Biochemist: Our target is the TubC N-terminal docking domain-containing protein from Diaphorobacter, and the binder is a nanobody, numbered here sequentially along its chain.
Target sequence: MTAAAILETLRDAGLQLNLTSEHTIKVKPATLLNDELRTLIRSHKDELAKLLEAEIDAHERGLDVWKEQTRWRERSTSYYMHHIGCADCIAAGRGAGYGERCAAGAGLWTVYQQASAKGAGC
Starting nanobody: EVQLVESGGGTVQPGGSLRLSCEVSGTDVYPYSMGWDRQAPGKQRELVATIYSDGSINYADSVKGRFAISRDKDKNTVYLEMNNLKPEDTAVYYCDVELPDGEGLLLVYSWGQGTQVTVSS

Predicted starting complex, target first:
Amino acid sequence: MTAAAILETLRDAGLQLNLTSEHTIKVKPATLLNDELRTLIRSHKDELAKLLEAEIDAHERGLDVWKEQTRWRERSTSYYMHHIGCADCIAAGRGAGYGERCAAGAGLWTVYQQASAKGAGC
Amino acid sequence: EVQLVESGGGTVQPGGSLRLSCEVSGTDVYPYSMGWDRQAPGKQRELVATIYSDGSINYADSVKGRFAISRDKDKNTVYLEMNNLKPEDTAVYYCDVELPDGEGLLLVYSWGQGTQVTVSS
Repeated sequence: MTAAAILETLRDAGLQLNLTSEHTIKVKPATLLNDELRTLIRSHKDELAKLLEAEIDAHERGLDVWKEQTRWRERSTSYYMHHIGCADCIAAGRGAGYGERCAAGAGLWTVYQQASAKGAGC
Repeated sequence: EVQLVESGGGTVQPGGSLRLSCEVSGTDVYPYSMGWDRQAPGKQRELVATIYSDGSINYADSVKGRFAISRDKDKNTVYLEMNNLKPEDTAVYYCDVELPDGEGLLLVYSWGQGTQVTVSS
């Protein structure tokens, strides 16, 4: 029986399994445990811990992607809202010879460029 | 925070004896169970012996009559007395505990250590 099938069996029985440290699996509630389920957990603890660790890692990667996308939206919005309301920054966006962005706009442009270079989707 | 420290392993000849110890620290709670499992090279980890809080004991068939598990009532320490050792007993031996935690059961393993038992002529 694979460790993944065992984990599914345990969860189908109503058990919650969490990896609290590299050497500890917390199983809840204890009232749903019997000797057969305890034996399954103990006999496959290394494999179960690896699966639980992989689930944590996958969740954290998804959260990191979401955080990066949120930061990009905020920075894009900040840049564009300043740009459309600032004559100096509009003029500077036309190219060389039209002047420089104001100090606030230059800062926002730099942050926007850094966020765009990292790319959404990474 | 719960830590398990195994000791007492070594190399012996067939028919020899060893006594393993495991000290559990980092908790004030008395365990539901304390036990030993082992893993030989290229084999799956197998349960060897478990002693429960009510004093009941379970042994793997392969070690019945040769191994004896016990605990120190004053400490969170479990022992495994291994007698009439055979080459097939060669493995890394790990101790386990099950600790109560409210409505949950905290299952603790020893990772990356254990104590080596080698039985060779």
Every structure and every ranking we discuss is computed, not measured, so whether any of these designs really binds is unknown. Where does the nanobody sit?

Structural biologist: In the model, its CDR3 runs along a target strand, T24 to K28, and the backbones of binder L105, L107 and Y109 pair with target V27, I25 and H23. Beside that strand lies a target helix rich in positive charge: R38, R42 and K45. Binder acids face it, with D37 and D96 at K45, D96 also at R42, and E98 at R38. Binder D101 pairs with target K26, and W111 packs around H23, K45 and A49.

Biochemist: Take E98 in CDR3, which forms a salt bridge with target R38 and packs on R42. What does the swap E to K at position 98 do?

Structural biologist: It is predicted to be harmful, so E98 stays. The mutant gives no pose firm enough to read contacts from. A likely reason is charge: lysine puts a positive group where the target already has two arginines.

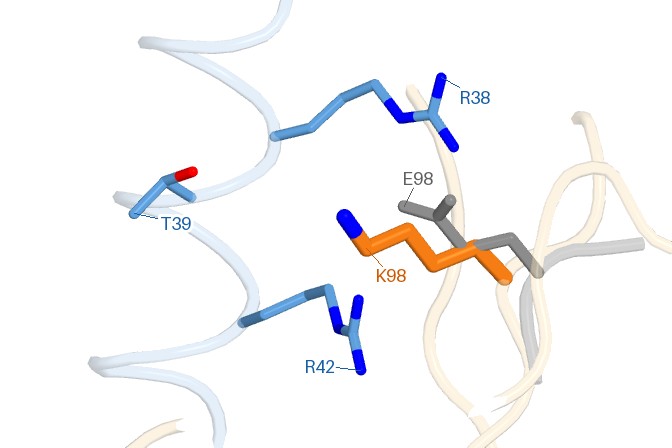
E98K modelled on the earlier design's pose, with the old side chain in gray, the new one in orange and target R38, T39 and R42 in blue. These views use one predicted model apiece and draw its polar contacts as dashes; some don't hold up in repeat predictions, and the text doesn't count them.

Biochemist: Next is S33 in CDR1, which only grazes target R42. The swap is S to E at position 33.

Structural biologist: This mutant ranks lower, and serine is kept. On charge alone, a glutamate near R42 sounds reasonable, but the predicted complex is too uncertain to show whether the two ever meet. The contacts leave this result unexplained.

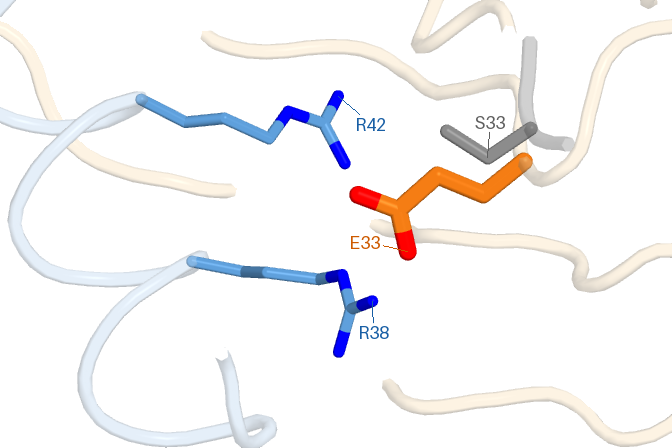
S33E in CDR1, with target R38 and R42.

Biochemist: Now L107 in CDR3. Its backbone pairs with target I25 and its side chain packs on I41. What about L to G at position 107?

Structural biologist: Harmful, by the prediction, and the leucine remains. Glycine has no side chain to cover I41, so lost greasy packing is a plausible cause. Again, the model doesn't settle on a trustworthy arrangement, so that stays an inference.

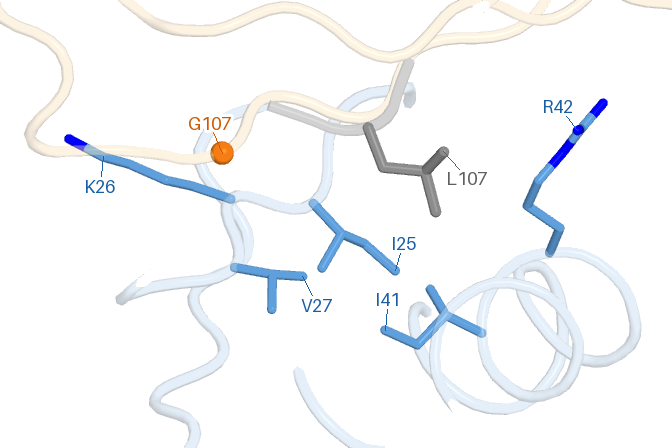
L107G modelled on the earlier design's pose, with target I25, K26, V27, I41 and R42.

Biochemist: Two residues earlier, L105 pairs through its backbone with target V27 and rests its side chain on L33. The swap is L to D at position 105.

Structural biologist: This one is predicted to be helpful, by a large margin, and D105 becomes part of the current lead. The backbone pairing at 105 moves from V27 to A30, so CDR3 lies differently along the target. Nearby, R45 now packs on target D46, D96 on K45 and L107 on R38, while L106 lets go of K26. No side-chain contact is seen for D105 itself, so the gain probably comes from the new placement of the loop.

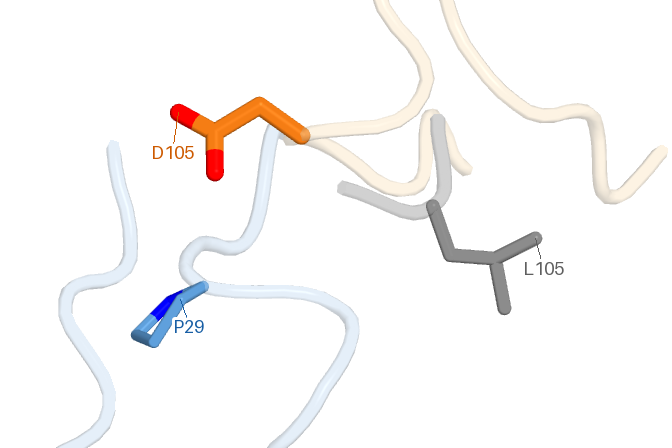
L105D, with the old binder laid onto the new pose, and target P29.

Biochemist: With D105 in place, look at V108 in CDR3, which packs on target K26. The swap is V to T at position 108.

Structural biologist: The mutant ranks higher, a plain improvement, and T108 joins D105 in the current lead. Threonine keeps the packing on K26 and adds a hydrogen bond to it. L106 also packs on K26 again. Threonine is about valine's size but carries a hydroxyl, which probably suits a charged lysine better than a purely greasy side chain does.

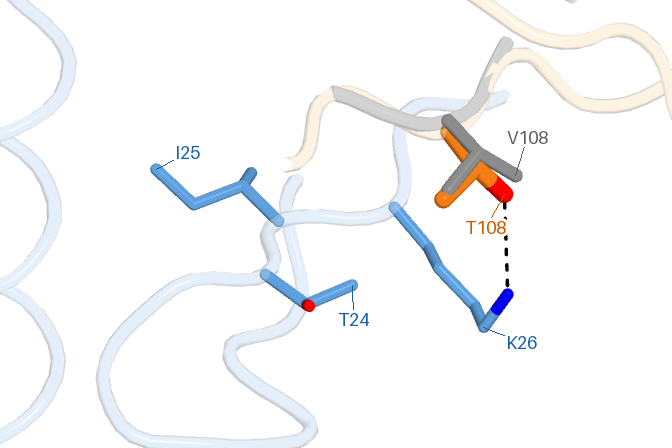
V108T in CDR3, with target T24, I25 and K26.

Biochemist: Back to CDR1. Y32 sits at the rim, just brushing target R38. What happens with Y to L at position 32?

Structural biologist: It is predicted to be harmless: the ranking hardly moves, and the current lead keeps its tyrosine. Leucine brushes R38 just as lightly. With so little contact on either side of the swap, the aromatic ring and its hydroxyl probably contribute little here.

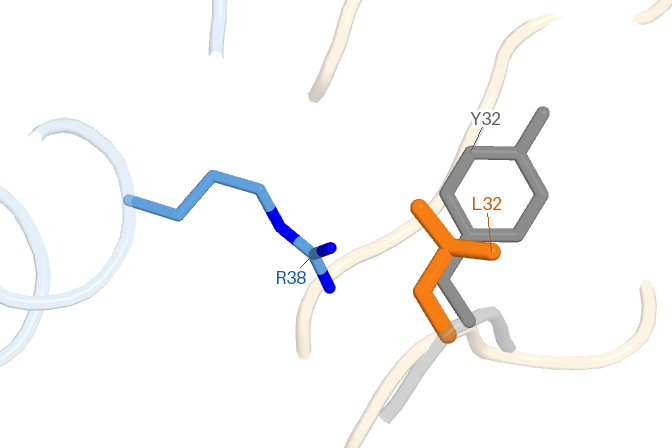
Y32L in CDR1, with target R38.

Biochemist: E98 again, in the current lead, where it holds its salt bridge with target R38. This time the swap is E to N at position 98.

Structural biologist: Strongly harmful in the prediction, so glutamate stays. Asparagine is polar but uncharged, and it cannot form a salt bridge with R38. That loss is the likeliest reason, although the mutant's own pose is too unsure to confirm it.

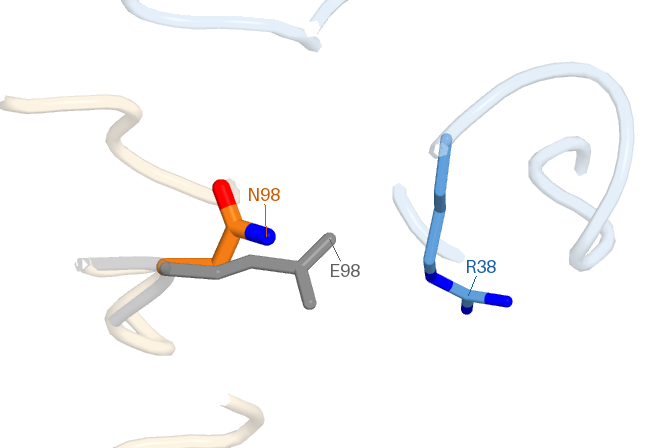
E98N in CDR3, with target R38.

Biochemist: T108 now bonds to target K26 and packs on it. How does T to L at position 108 fare?

Structural biologist: It ranks lower, and the current lead keeps threonine. Leucine does pack on both T24 and K26, but it has no group to hydrogen-bond with K26. The extra greasy contact apparently doesn't make up for that bond.

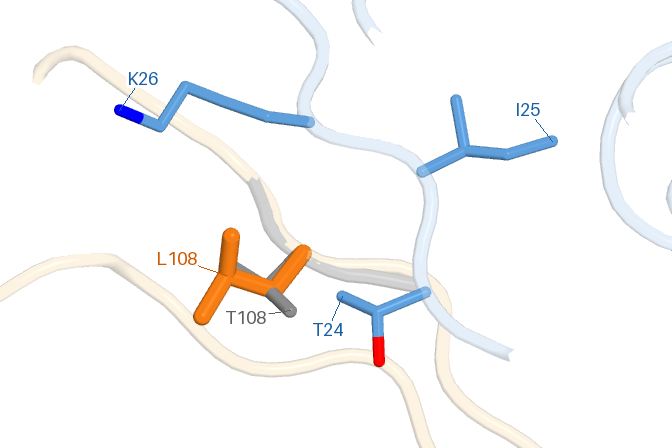
T108L in CDR3, with target T24, I25 and K26.

Biochemist: D96, at the start of CDR3, forms salt bridges with target R42 and K45 and packs on K45. The swap is D to G at position 96.

Structural biologist: The mutant ranks far lower, so D96 stays. Glycine has neither charge nor side chain, and all that survives is a faint touch on K45. Losing a negative group that served two positive target residues is a natural explanation.

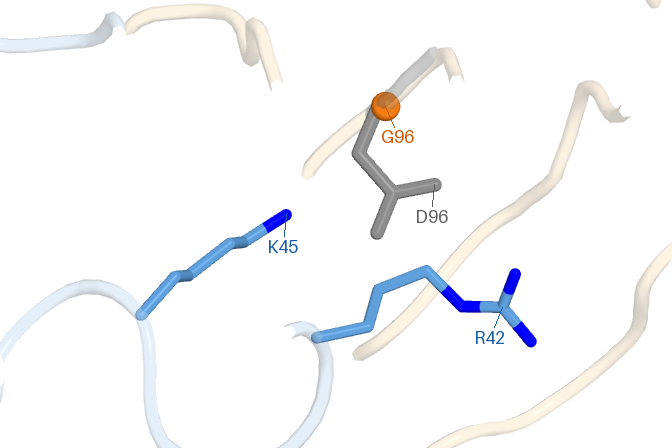
D96G in CDR3, with target R42 and K45.

Biochemist: L107 once more. In the current lead its backbone pairs with target V27 and its side chain packs on L33. What does L to K at position 107 do?

Structural biologist: It is predicted to be harmful, and leucine is retained. Yet lysine keeps the backbone pairing and packs on both A30 and L33. Elsewhere, W111 gains a hydrogen bond to target D46, while D96 no longer packs on K45 and R45 shifts from D46 to K45. The contacts are a mixture and don't clearly account for the drop.

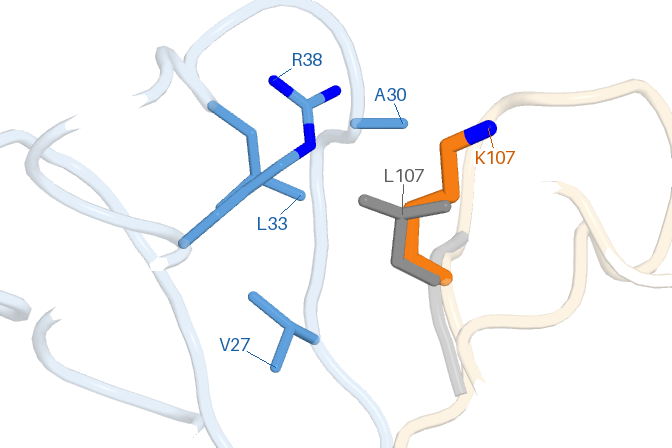
L107K in CDR3, with target V27, A30, L33 and R38.

Biochemist: Another change at the residue facing target R38: E to H at position 98.

Structural biologist: That is predicted to be severely harmful, so the current lead is unchanged. Histidine packs on both R38 and R42, and the backbones of binder W36 and A49 even gain hydrogen bonds to R42. But the salt bridge with R38 is gone, as is a backbone hydrogen bond from G112 to H23. Contact alone seems a poor substitute for negative charge here.

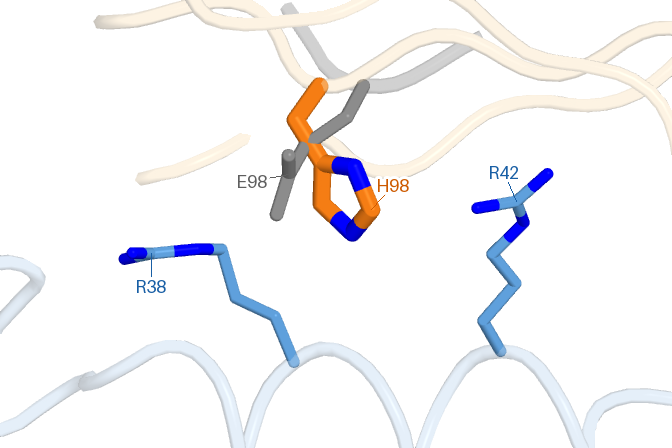
E98H in CDR3, with target R38 and R42.

Biochemist: Position 33 in CDR1 again, where serine lightly touches target R42. The swap is S to T.

Structural biologist: The mutant ranks higher, and T33 is carried forward alongside D105 and T108. The contacts don't explain why. Threonine touches R42 as lightly as serine did, and the one recorded change is a loss, T108's packing on K26. Threonine is slightly larger and greasier than serine, but nothing in the model ties the gain to that.

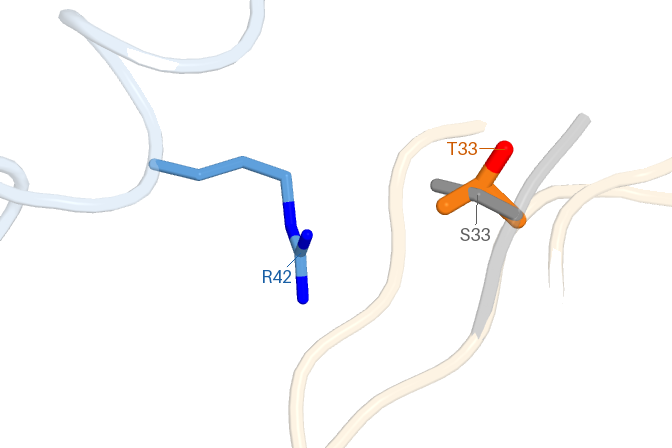
S33T in CDR1, with target R42.

Biochemist: And a much bigger side chain there, T to W at position 33?

Structural biologist: About level with the current lead, so harmless in the prediction but not adopted. Tryptophan does pack on R42, and L107 picks up A30. In exchange, E98 and L107 lose their packing on R38, and Y109 loses its packing on R42. Gains and losses may simply cancel.

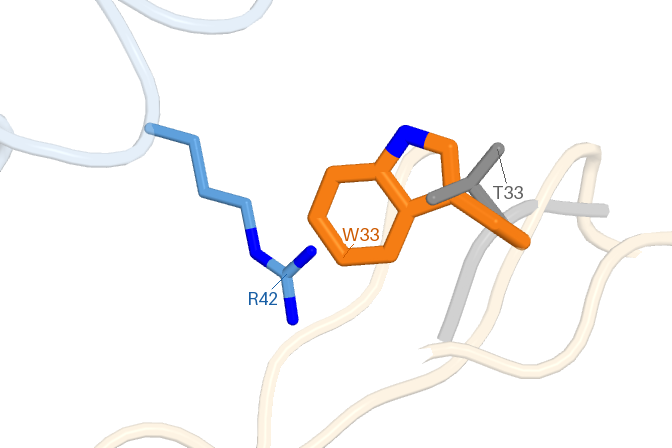
T33W in CDR1, with target R42.

Biochemist: With T33 now present, T108 still hydrogen-bonds to target K26. Here is T to L at position 108 in this new setting.

Structural biologist: It is predicted to be strongly harmful, and T108 stays. As in the earlier lead, leucine packs on T24 and K26 but gives up the hydrogen bond. The same inference fits: a polar side chain suits K26 better than a greasy one.

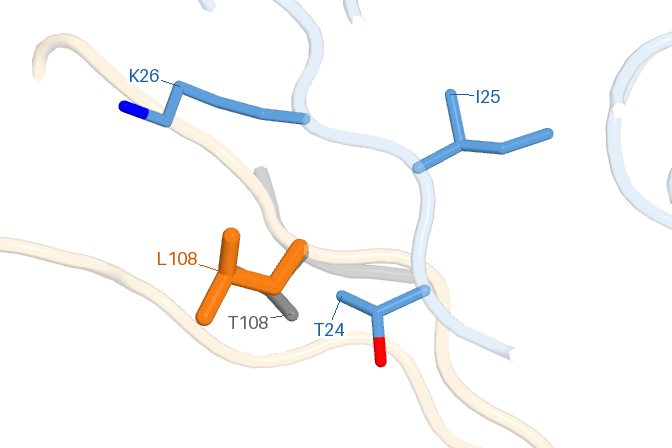
T108L in the lead carrying T33, with target T24, I25 and K26.

Biochemist: At position 107, leucine pairs through its backbone with target V27 and packs on L33 and R38. What about L to R?

Structural biologist: The ranking barely changes, so the swap looks harmless, and the current lead keeps leucine. Arginine holds the backbone pairing and packs on A30 and L33, though it also sits near R38, which has the same charge. Its long side chain may offset that repulsion by packing. Why lysine ranked lower in the earlier lead isn't clear from the contacts.

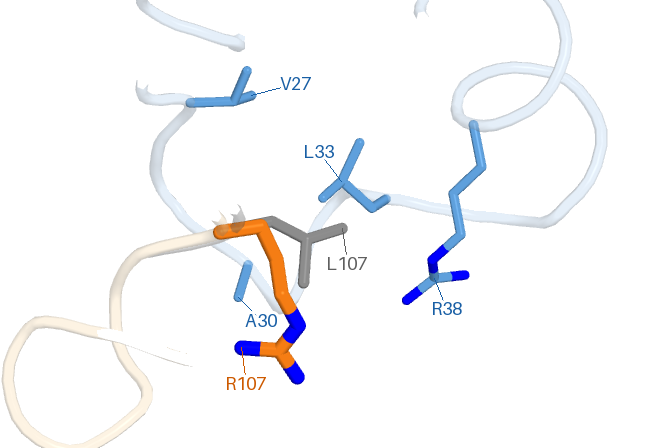
L107R in CDR3, with target V27, A30, L33 and R38.

Biochemist: Position 98 with the charge kept but the side chain shortened: E to D.

Structural biologist: The mutant falls far below the current lead, and glutamate stays. Aspartate makes its salt bridge with R42 instead of R38, and T50's hydrogen bond to R42 disappears, as does G112's to H23. Aspartate is one carbon shorter, so it probably lacks the reach to serve R38 from this position.

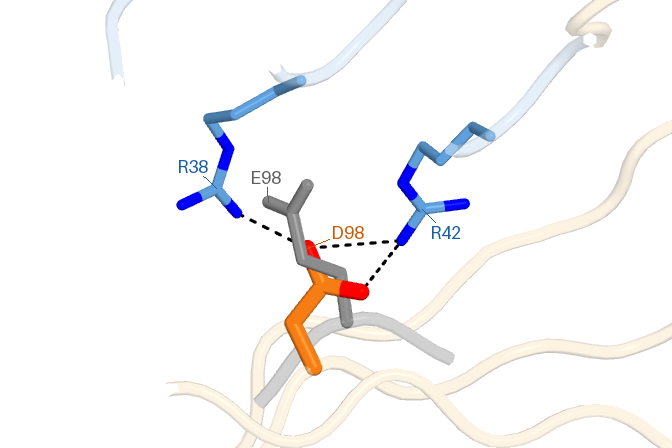
E98D in CDR3, with target R38 and R42.

Biochemist: So which design stands at the end?

Structural biologist: The best is the start plus three swaps, L105D, V108T and S33T, and it is predicted to be far better than the starting nanobody.
Final nanobody: EVQLVESGGGTVQPGGSLRLSCEVSGTDVYPYTMGWDRQAPGKQRELVATIYSDGSINYADSVKGRFAISRDKDKNTVYLEMNNLKPEDTAVYYCDVELPDGEGDLLTYSWGQGTQVTVSS

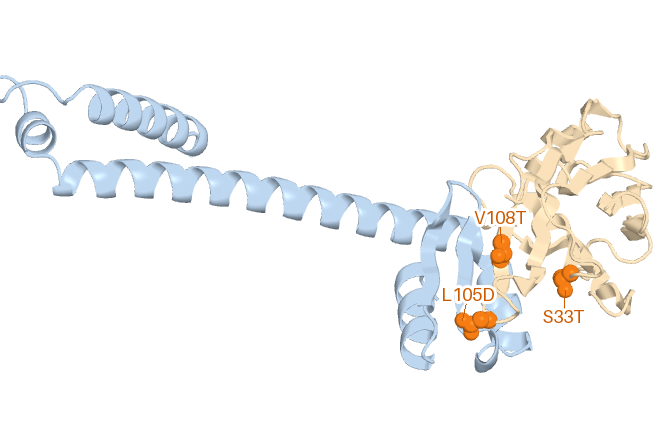
The whole final complex, with the target in pale blue, the binder in pale orange and the side chains that differ from the start as orange spheres.

Biochemist: What, then, does this target want from a binder?

Structural biologist: Above all, the predictions favor negative charge facing the basic helix. Position 98 wants glutamate: lysine, asparagine, histidine and the shorter aspartate all rank lower, so both charge and length appear to matter. Position 96 favors aspartate, which reaches R42 and K45; glycine there is costly. D37 and D101 make similar salt bridges with K45 and K26, but neither was varied, so their importance is only suggested.

Biochemist: And along the strand?

Structural biologist: Backbone pairing runs through 105, 107, 109 and 111, and in the final model these meet A30, V27, I25 and H23. Position 105 favors aspartate over leucine, though no other residue was tried there. Position 108 favors threonine, which can bond to K26; valine and leucine both rank lower. At 107, leucine is a safe choice and arginine about equal, while glycine, tested before the loop moved, and lysine rank lower. W111 packs broadly on the target but was never changed.

Biochemist: What about CDR1?

Structural biologist: It looks more forgiving. Position 32 accepts tyrosine or leucine. Position 33 favors threonine over serine for reasons the contacts don't show, with tryptophan about equal to threonine and glutamate unfavorable in the starting design. In short, the predictions favor keeping long acids opposite the arginines and a small hydroxyl side chain beside K26. They advise against placing positive charge at 98 or trading polar bonds for greasy bulk at 108.